The target is the ascorbate-specific PTS system EIIA component from Lysinibacillus.

Target sequence: MLTELLQSETIQITNEVANWQDAIRIAASPLLQQNKIEKRYIQAMIDSIEHHGPYVVLTPKVAIPHARPSDGVNELSMSLLVLQKPVYFGPDKPVYVIIILAATDHTTHLQALVDLTQVLQEPSQIDNIIGCKRAKCVMDKIKQYATKEQL

Starting minibinder sequence: SLKEEISKAFGAEFVDGNTLIADGVLVNIRFGSDPNDPNDRFFTIVGRDLKTGFFFIFYGFDEDPDATDAEVAALIKETYDISLDLFRKENQ

Predicted complex (target, then binder):
Amino acid sequence: MLTELLQSETIQITNEVANWQDAIRIAASPLLQQNKIEKRYIQAMIDSIEHHGPYVVLTPKVAIPHARPSDGVNELSMSLLVLQKPVYFGPDKPVYVIIILAATDHTTHLQALVDLTQVLQEPSQIDNIIGCKRAKCVMDKIKQYATKEQL
Amino acid sequence: SLKEEISKAFGAEFVDGNTLIADGVLVNIRFGSDPNDPNDRFFTIVGRDLKTGFFFIFYGFDEDPDATDAEVAALIKETYDISLDLFRKENQ
């Protein structure tokens, strides 16, 4: 489940970053420190975007960088970085939320993506996450939106 | 071709470059494939339920450099079916 993969140790809030490559490095750093991914996985995500363009920006304000399991994933994992000021993945692609996905095979990550899709359904939900001041606020909103809990 | 095999697997024709309609879902499938590098085969699926307007996003990977177009299309369809079933269970 998404809430098991995204916890305070893997959620960061930062004012701004220099570029989208640095956004990916910063967002992925907790997973590297936990040995959930290898350094080459970070480089694989960057290389894929440079080669294919910003295909990882599938909804406004959100990027979901990912690469192949064979590119250096040791354990199914996710991390999340919130930016106070956007970084551009392309000329018209401002991003405030970077969600790293590291999958170990072609199926075990699918439930996490389903849960994440619930979080992404409404622009207001993303705006509320961007407005968080602490990782716990982000965690609580992800839990609320992913489980469809009513206020 | 890969598109032909995908059309067979979904039972639907592509209505434009990367989009088909299957069972009331508008399905957009994007590839990271380099024609000269079979190891660069991954895909992103964005589905939109035409009745409700809800969308869902799936990622899939093919790490078999010897996979045929039919095998890649089957993996795409399998990923789609599993993910859609999981999504519908969470939203029912």
């Amino acid at each position: 489940m998404l809430t098991e993969l995204l916890q305070s140790e893997t959620i960061q809030i930062t004012n701004e970053v220099a570029n989208w490559q640095d956004a990916i490095r910063i967002a992925a750093s907790p997973l590297l420190q936990q040995n959930k991914i290898e350094k080459r996985y970070i480089q694989a995500m960057i290389d894929s975007i440079e080669h294919h363009g910003p295909y990882v920006v599938l909804t406004p304000k959100v990027a979901i960088p990912h690469a192949r399991p064979s590119d250096g994933v040791n354990e199914l994992s996710m991390s999340l970085l919130v930016l106070q000021k956007p970084v551009y993945f392309g000329p018209d692609k401002p991003v405030y939320v970077i969600i790293i996905l590291a999958a170990t095979d072609h199926t075990t990550h699918l439930q996490a993506l389903v849960d994440l899709t619930q979080v992404l359904q409404e622009p207001s939900q993303i705006d509320n996450i961007i407005g968080c001041k602490r990782a716990k606020c982000v965690m609580d909103k992800i839990k609320q939106y992913a489980t469809k809990e009513q206020l | 071709s890969l598109k032909e095999e995908i059309s067979k697997a979904f039972g639907a024709e592509f209505v434009d470059g990367n989009t088909l309609i299957a069972d009331g879902v508008l399905v957009n499938i994007r590839f990271g494939s380099d024609p000269n590098d079979p190891n660069d085969r991954f895909f992103t699926i964005v589905g939109r339920d035409l009745k409700t307007g809800f969308f869902f996003i799936f990622y899939g990977f093919d790490e078999d450099p010897d996979a045929t177009d039919a095998e890649v299309a089957a993996l795409i369809k399998e990923t789609y079916d599993i993910s859609l079933d999981l999504f519908r269970k969470e939203n029912q």

All structures and effects described here are computed predictions rather than measurements, and real binding may differ.

The first mutant of the binder carries R41L/F61L. R41, in strand 3, grazes target R68, while F61, in strand 4, rests against target H66, A67, R68, P69 and H109. In the prediction, R41L/F61L seems to diminish affinity. The mutant has no reliable pose, and neither substitution can be blamed separately. The starting design remains the parent sequence.

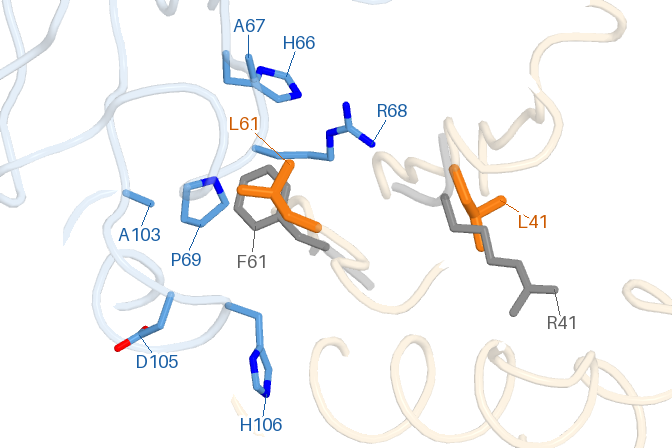
R41L/F61L is shown near target H66, A67, R68 and P69, with old side chains in gray, new ones in orange and target residues in blue. Only one of the repeated predictions is pictured each time, with dashes for its possible hydrogen bonds; the text counts only contacts that most of the models share.

E63I replaces a loop glutamate that contacts target R68 and hydrogen-bonds to target S70. Carrying E63I, the binder is predicted to be weaker than the parent sequence. Its placement is uncertain, but isoleucine cannot form side-chain hydrogen bonds, which may explain the loss. The substitution is dropped.

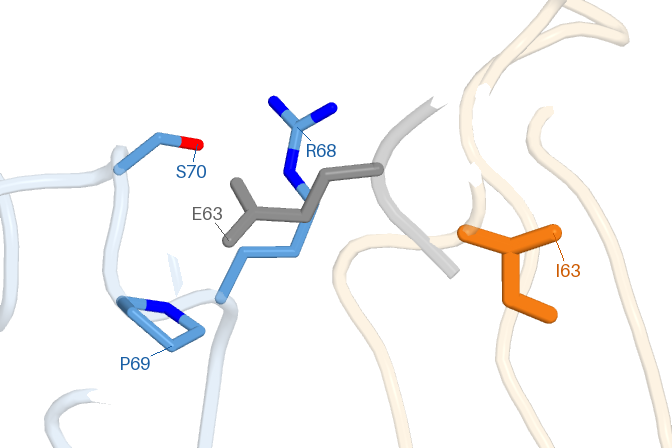
E63I is shown with target R68, P69 and S70.

F55T/F61V changes two residues in strand 4. F55 contacts target T59, T117, L120 and Q121, and F61 covers target H66 through P69, plus H109. With F55T/F61V, the binder is expected to bind less tightly. No dependable complex emerges. Shrinking both side chains probably removes nonpolar contact, although their effects cannot be separated, and the pair is discarded.

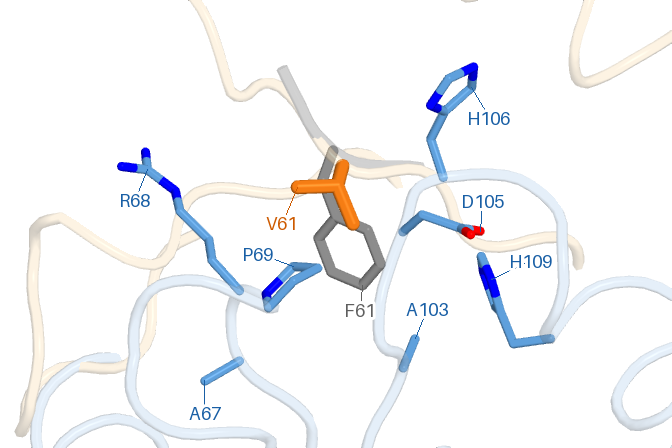
F61V is overlaid on the parent pose near target A67, R68, P69 and H109.

F54L/D62V alters two peripheral residues: F54, in strand 4, brushes target Q121, and D62, in a loop, brushes target R68. For this mutant, binding is expected to increase relative to the parent sequence. L54 now packs against target Q121, whereas V62 makes no consistent contact. Binder R30 and T44 gain contact with target Y55, while some contacts with target L58, I64 and S70 disappear. A closer fit of leucine may contribute, but neither substitution is tested alone. This mutant becomes the parent sequence.

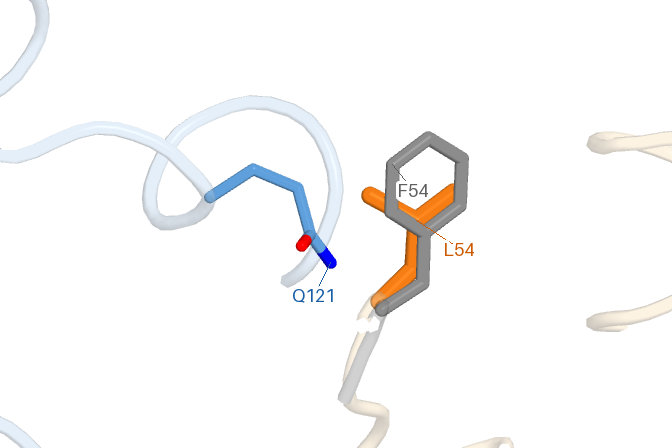
F54L is shown beside target Q121.

F61I replaces the ring that now lies against target H66, A67 and R68. The mutant's affinity is estimated to be close to that of the parent sequence. Isoleucine reaches the same residues, suggesting that this patch can accept a nonpolar side chain without an aromatic ring. The parent sequence keeps F61.

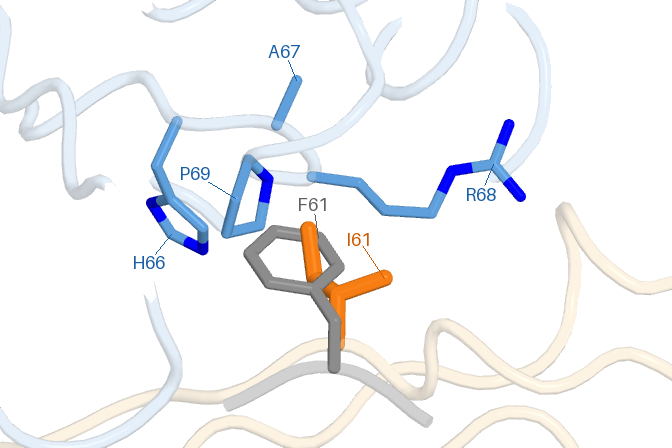
F61I is shown with target H66, A67, R68 and P69.

S33K lengthens a strand 2 residue that lightly touches target H52. The model suggests that S33K leaves affinity where it was. Lysine makes equally marginal contact, so its charge probably finds no useful partner. It is not carried forward.

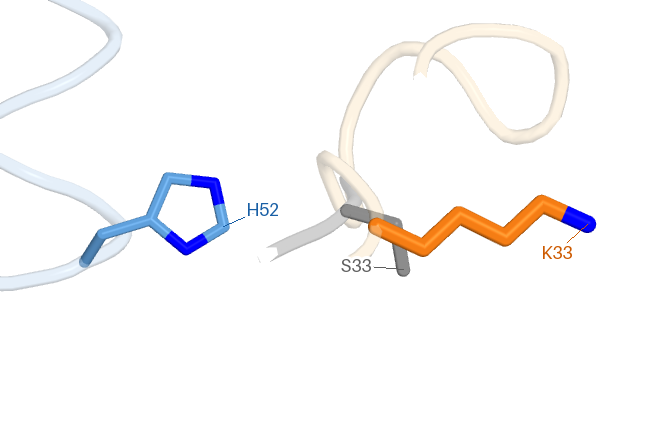
S33K is shown next to target H52.

F61Q puts an amide in place of the ring contacting target H66, A67 and R68. F61Q seems to diminish predicted affinity sharply. The binder cannot be placed with confidence. Since isoleucine is tolerated in the same parent sequence, the likely cost is burying a polar group rather than losing the ring. F61 is retained.

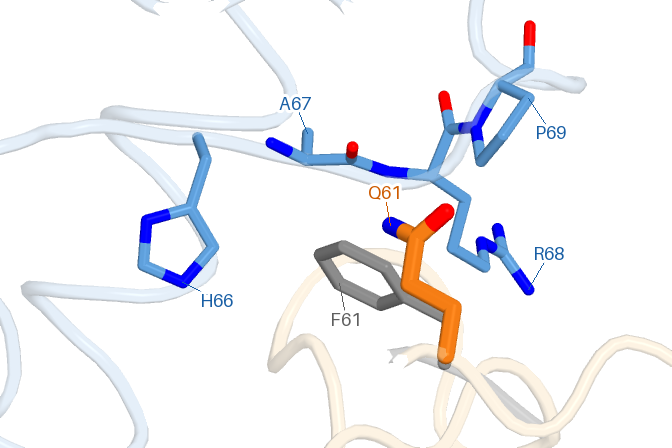
F61Q is overlaid on the parent pose beside target H66, A67, R68 and P69.

F42L changes a strand 3 residue that sits against target H52 and Y55. Carrying F42L, the binder is predicted to be about as strong as the parent sequence. L42 contacts target A67 and R68 instead, and binder F61 trades target H66 for A103 and H109. These gains may offset the contact lost around target Y55. The parent sequence is unchanged.

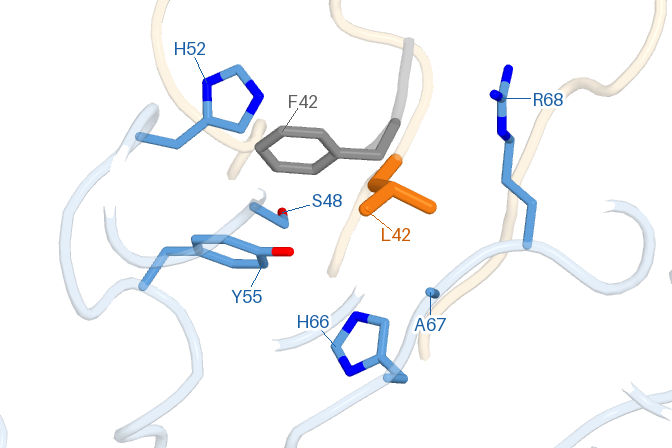
F42L is shown among target H52, Y55, A67 and R68.

Y59W enlarges a strand 4 residue that contacts target H66, L101, H109 and L113, with a backbone hydrogen bond to H109. With Y59W, the binder is expected to bind about as tightly. Tryptophan preserves these interactions and also reaches target L58 and I64. The site apparently accommodates either aromatic side chain without rewarding the extra contact, and Y59 stays.

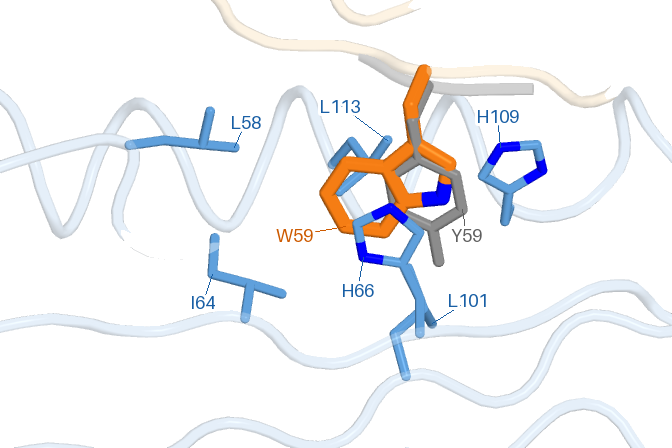
Y59W is shown with target L58, I64, H66, L101, H109 and L113.

S83R replaces a small residue in helix 2 that skims target L110 and V114. Once S83R is introduced, binding is expected to fall far below that of the parent sequence. No reliable pose is obtained. A long, charged side chain plausibly fits poorly against this nonpolar face of the target helix, and the mutant is set aside.

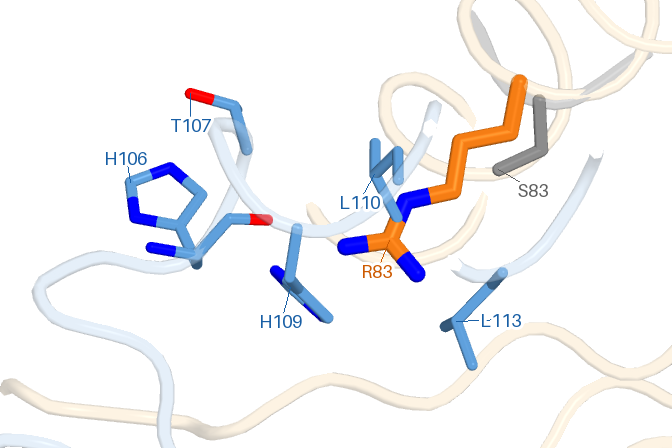
S83R is overlaid on the parent pose near target H109, L110 and L113.

E90A shortens another helix 2 residue. E90 hydrogen-bonds to target Q111 and, through its backbone, to target K148; it also contacts target V114 and lies near the negatively charged target D115. The mutant's affinity is estimated to be much higher than that of the parent sequence. A90 only grazes target V114 and Q118, so relief of charge repulsion probably outweighs the lost interactions. E90A joins the parent sequence.

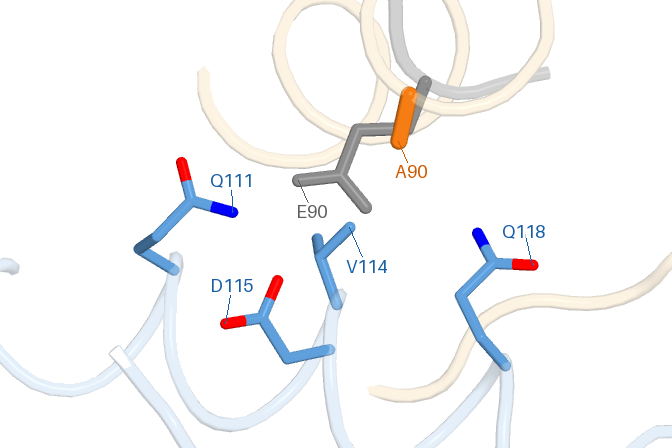
E90A is shown with target Q111, V114, D115 and Q118.

D40L changes a loop aspartate that makes only glancing contact with target R68 in this parent sequence. The model suggests that D40L leaves affinity essentially unchanged. Leucine settles against target R68, and binder T44 regains target L58. The contacts do not explain why this added packing brings no benefit, and D40 is kept.

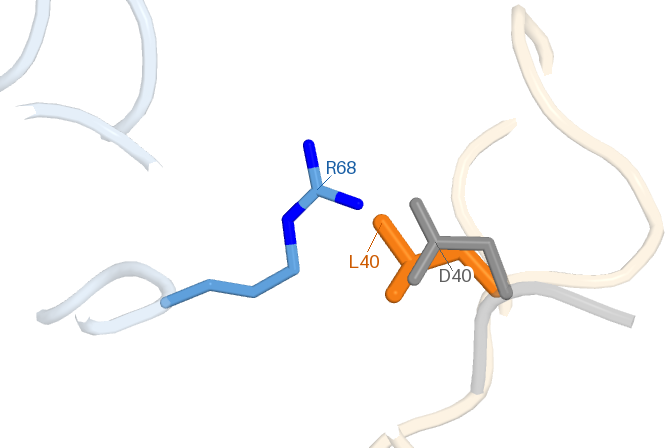
D40L is shown beside target R68.

G32M adds a side chain in strand 2, where glycine scarcely reaches target H52. G32M seems to enhance predicted affinity. Methionine lies against target H52 and Y55, and binder D34 gains a hydrogen bond to target H51. The flexible, nonpolar side chain probably fills space beside the target's rings that glycine leaves empty. G32M is carried forward.

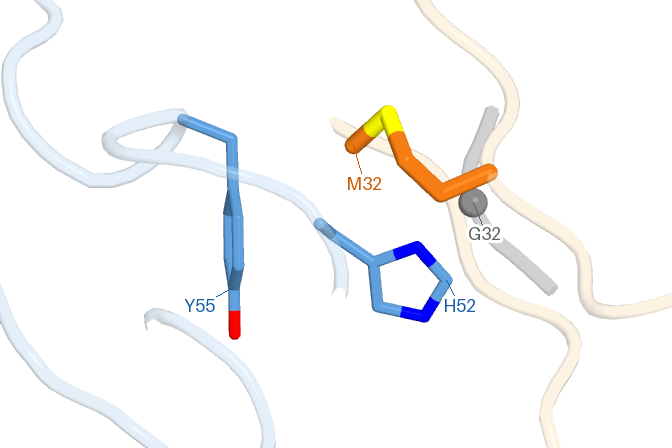
G32M is shown with target H52 and Y55.

A90I enlarges the helix 2 alanine, whose backbone now hydrogen-bonds to target K148. Carrying A90I, the binder is predicted to be no different in strength from the parent sequence. Isoleucine contacts target V114, D115 and Q118, while binder L86 takes over from F87 against target V114. The result suggests that avoiding negative charge matters more here than adding bulk. A90 remains.

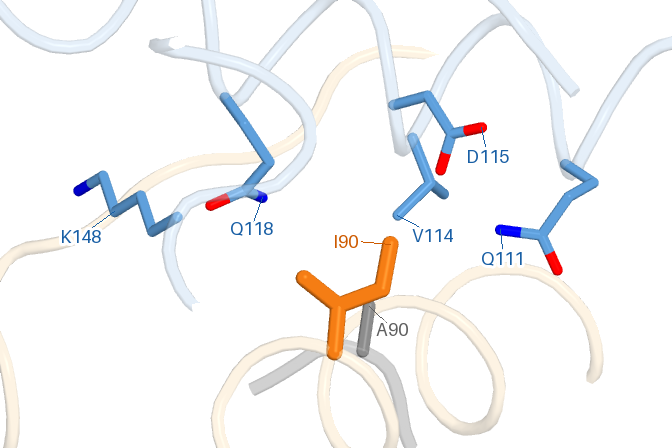
A90I is shown among target Q111, V114, D115, Q118 and K148.

F58L replaces a strand 4 phenylalanine of the binder that is in slight contact with target L110 and L113. With F58L, the binder is expected to bind more tightly. Leucine touches those residues just as lightly, and binder F87 loses contact with target V114, so the contacts do not account for the gain. The substitution is kept.

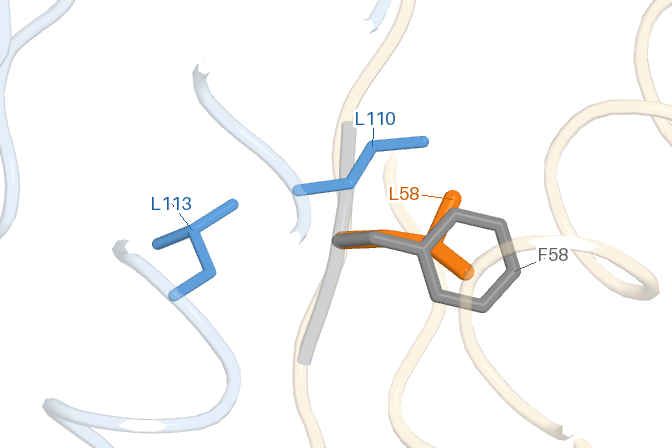
F58L is shown with target L110 and L113.

The best design overall carries G32M/F54L/F58L/D62V/E90A. Its interface is modelled with confidence, and it is predicted to bind much more tightly than the starting design.

Final sequence: SLKEEISKAFGAEFVDGNTLIADGVLVNIRFMSDPNDPNDRFFTIVGRDLKTGLFFILYGFVEDPDATDAEVAALIKETYDISLDLFRKANQ

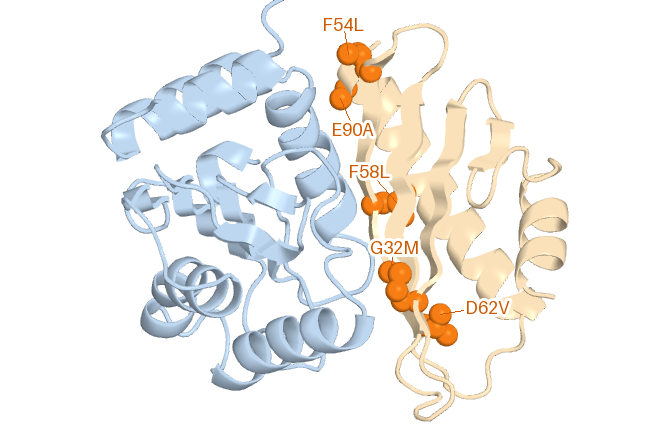
The final complex is shown with the target in pale blue, the binder in pale orange and side chains that differ from the start as orange spheres.

The predictions favor an interface built on large, mostly nonpolar side chains in binder strand 4. F55 covers target T59, T117, L120 and Q121, and I57 meets target L58 and T117. Tyrosine or tryptophan at binder position 59 suits target H66, L101, H109 and L113, while phenylalanine or isoleucine at position 61 suits target H66 through R68. Leucine is preferred at binder position 58 for reasons that remain unclear, and L54 and V62 are supported only as a pair.

Around this strand, the predictions favor methionine at binder position 32, which joins F42 against target H52 and Y55. In helix 2, binder T79, I82 and L86 cover target L110, and position 90 does better with an uncharged residue, either alanine or isoleucine. The predictions argue against an acidic side chain near target D115, a polar amide at binder position 61, a bulky charged residue at position 83 and isoleucine in place of binder E63, as well as the combinations R41L/F61L and F55T/F61V.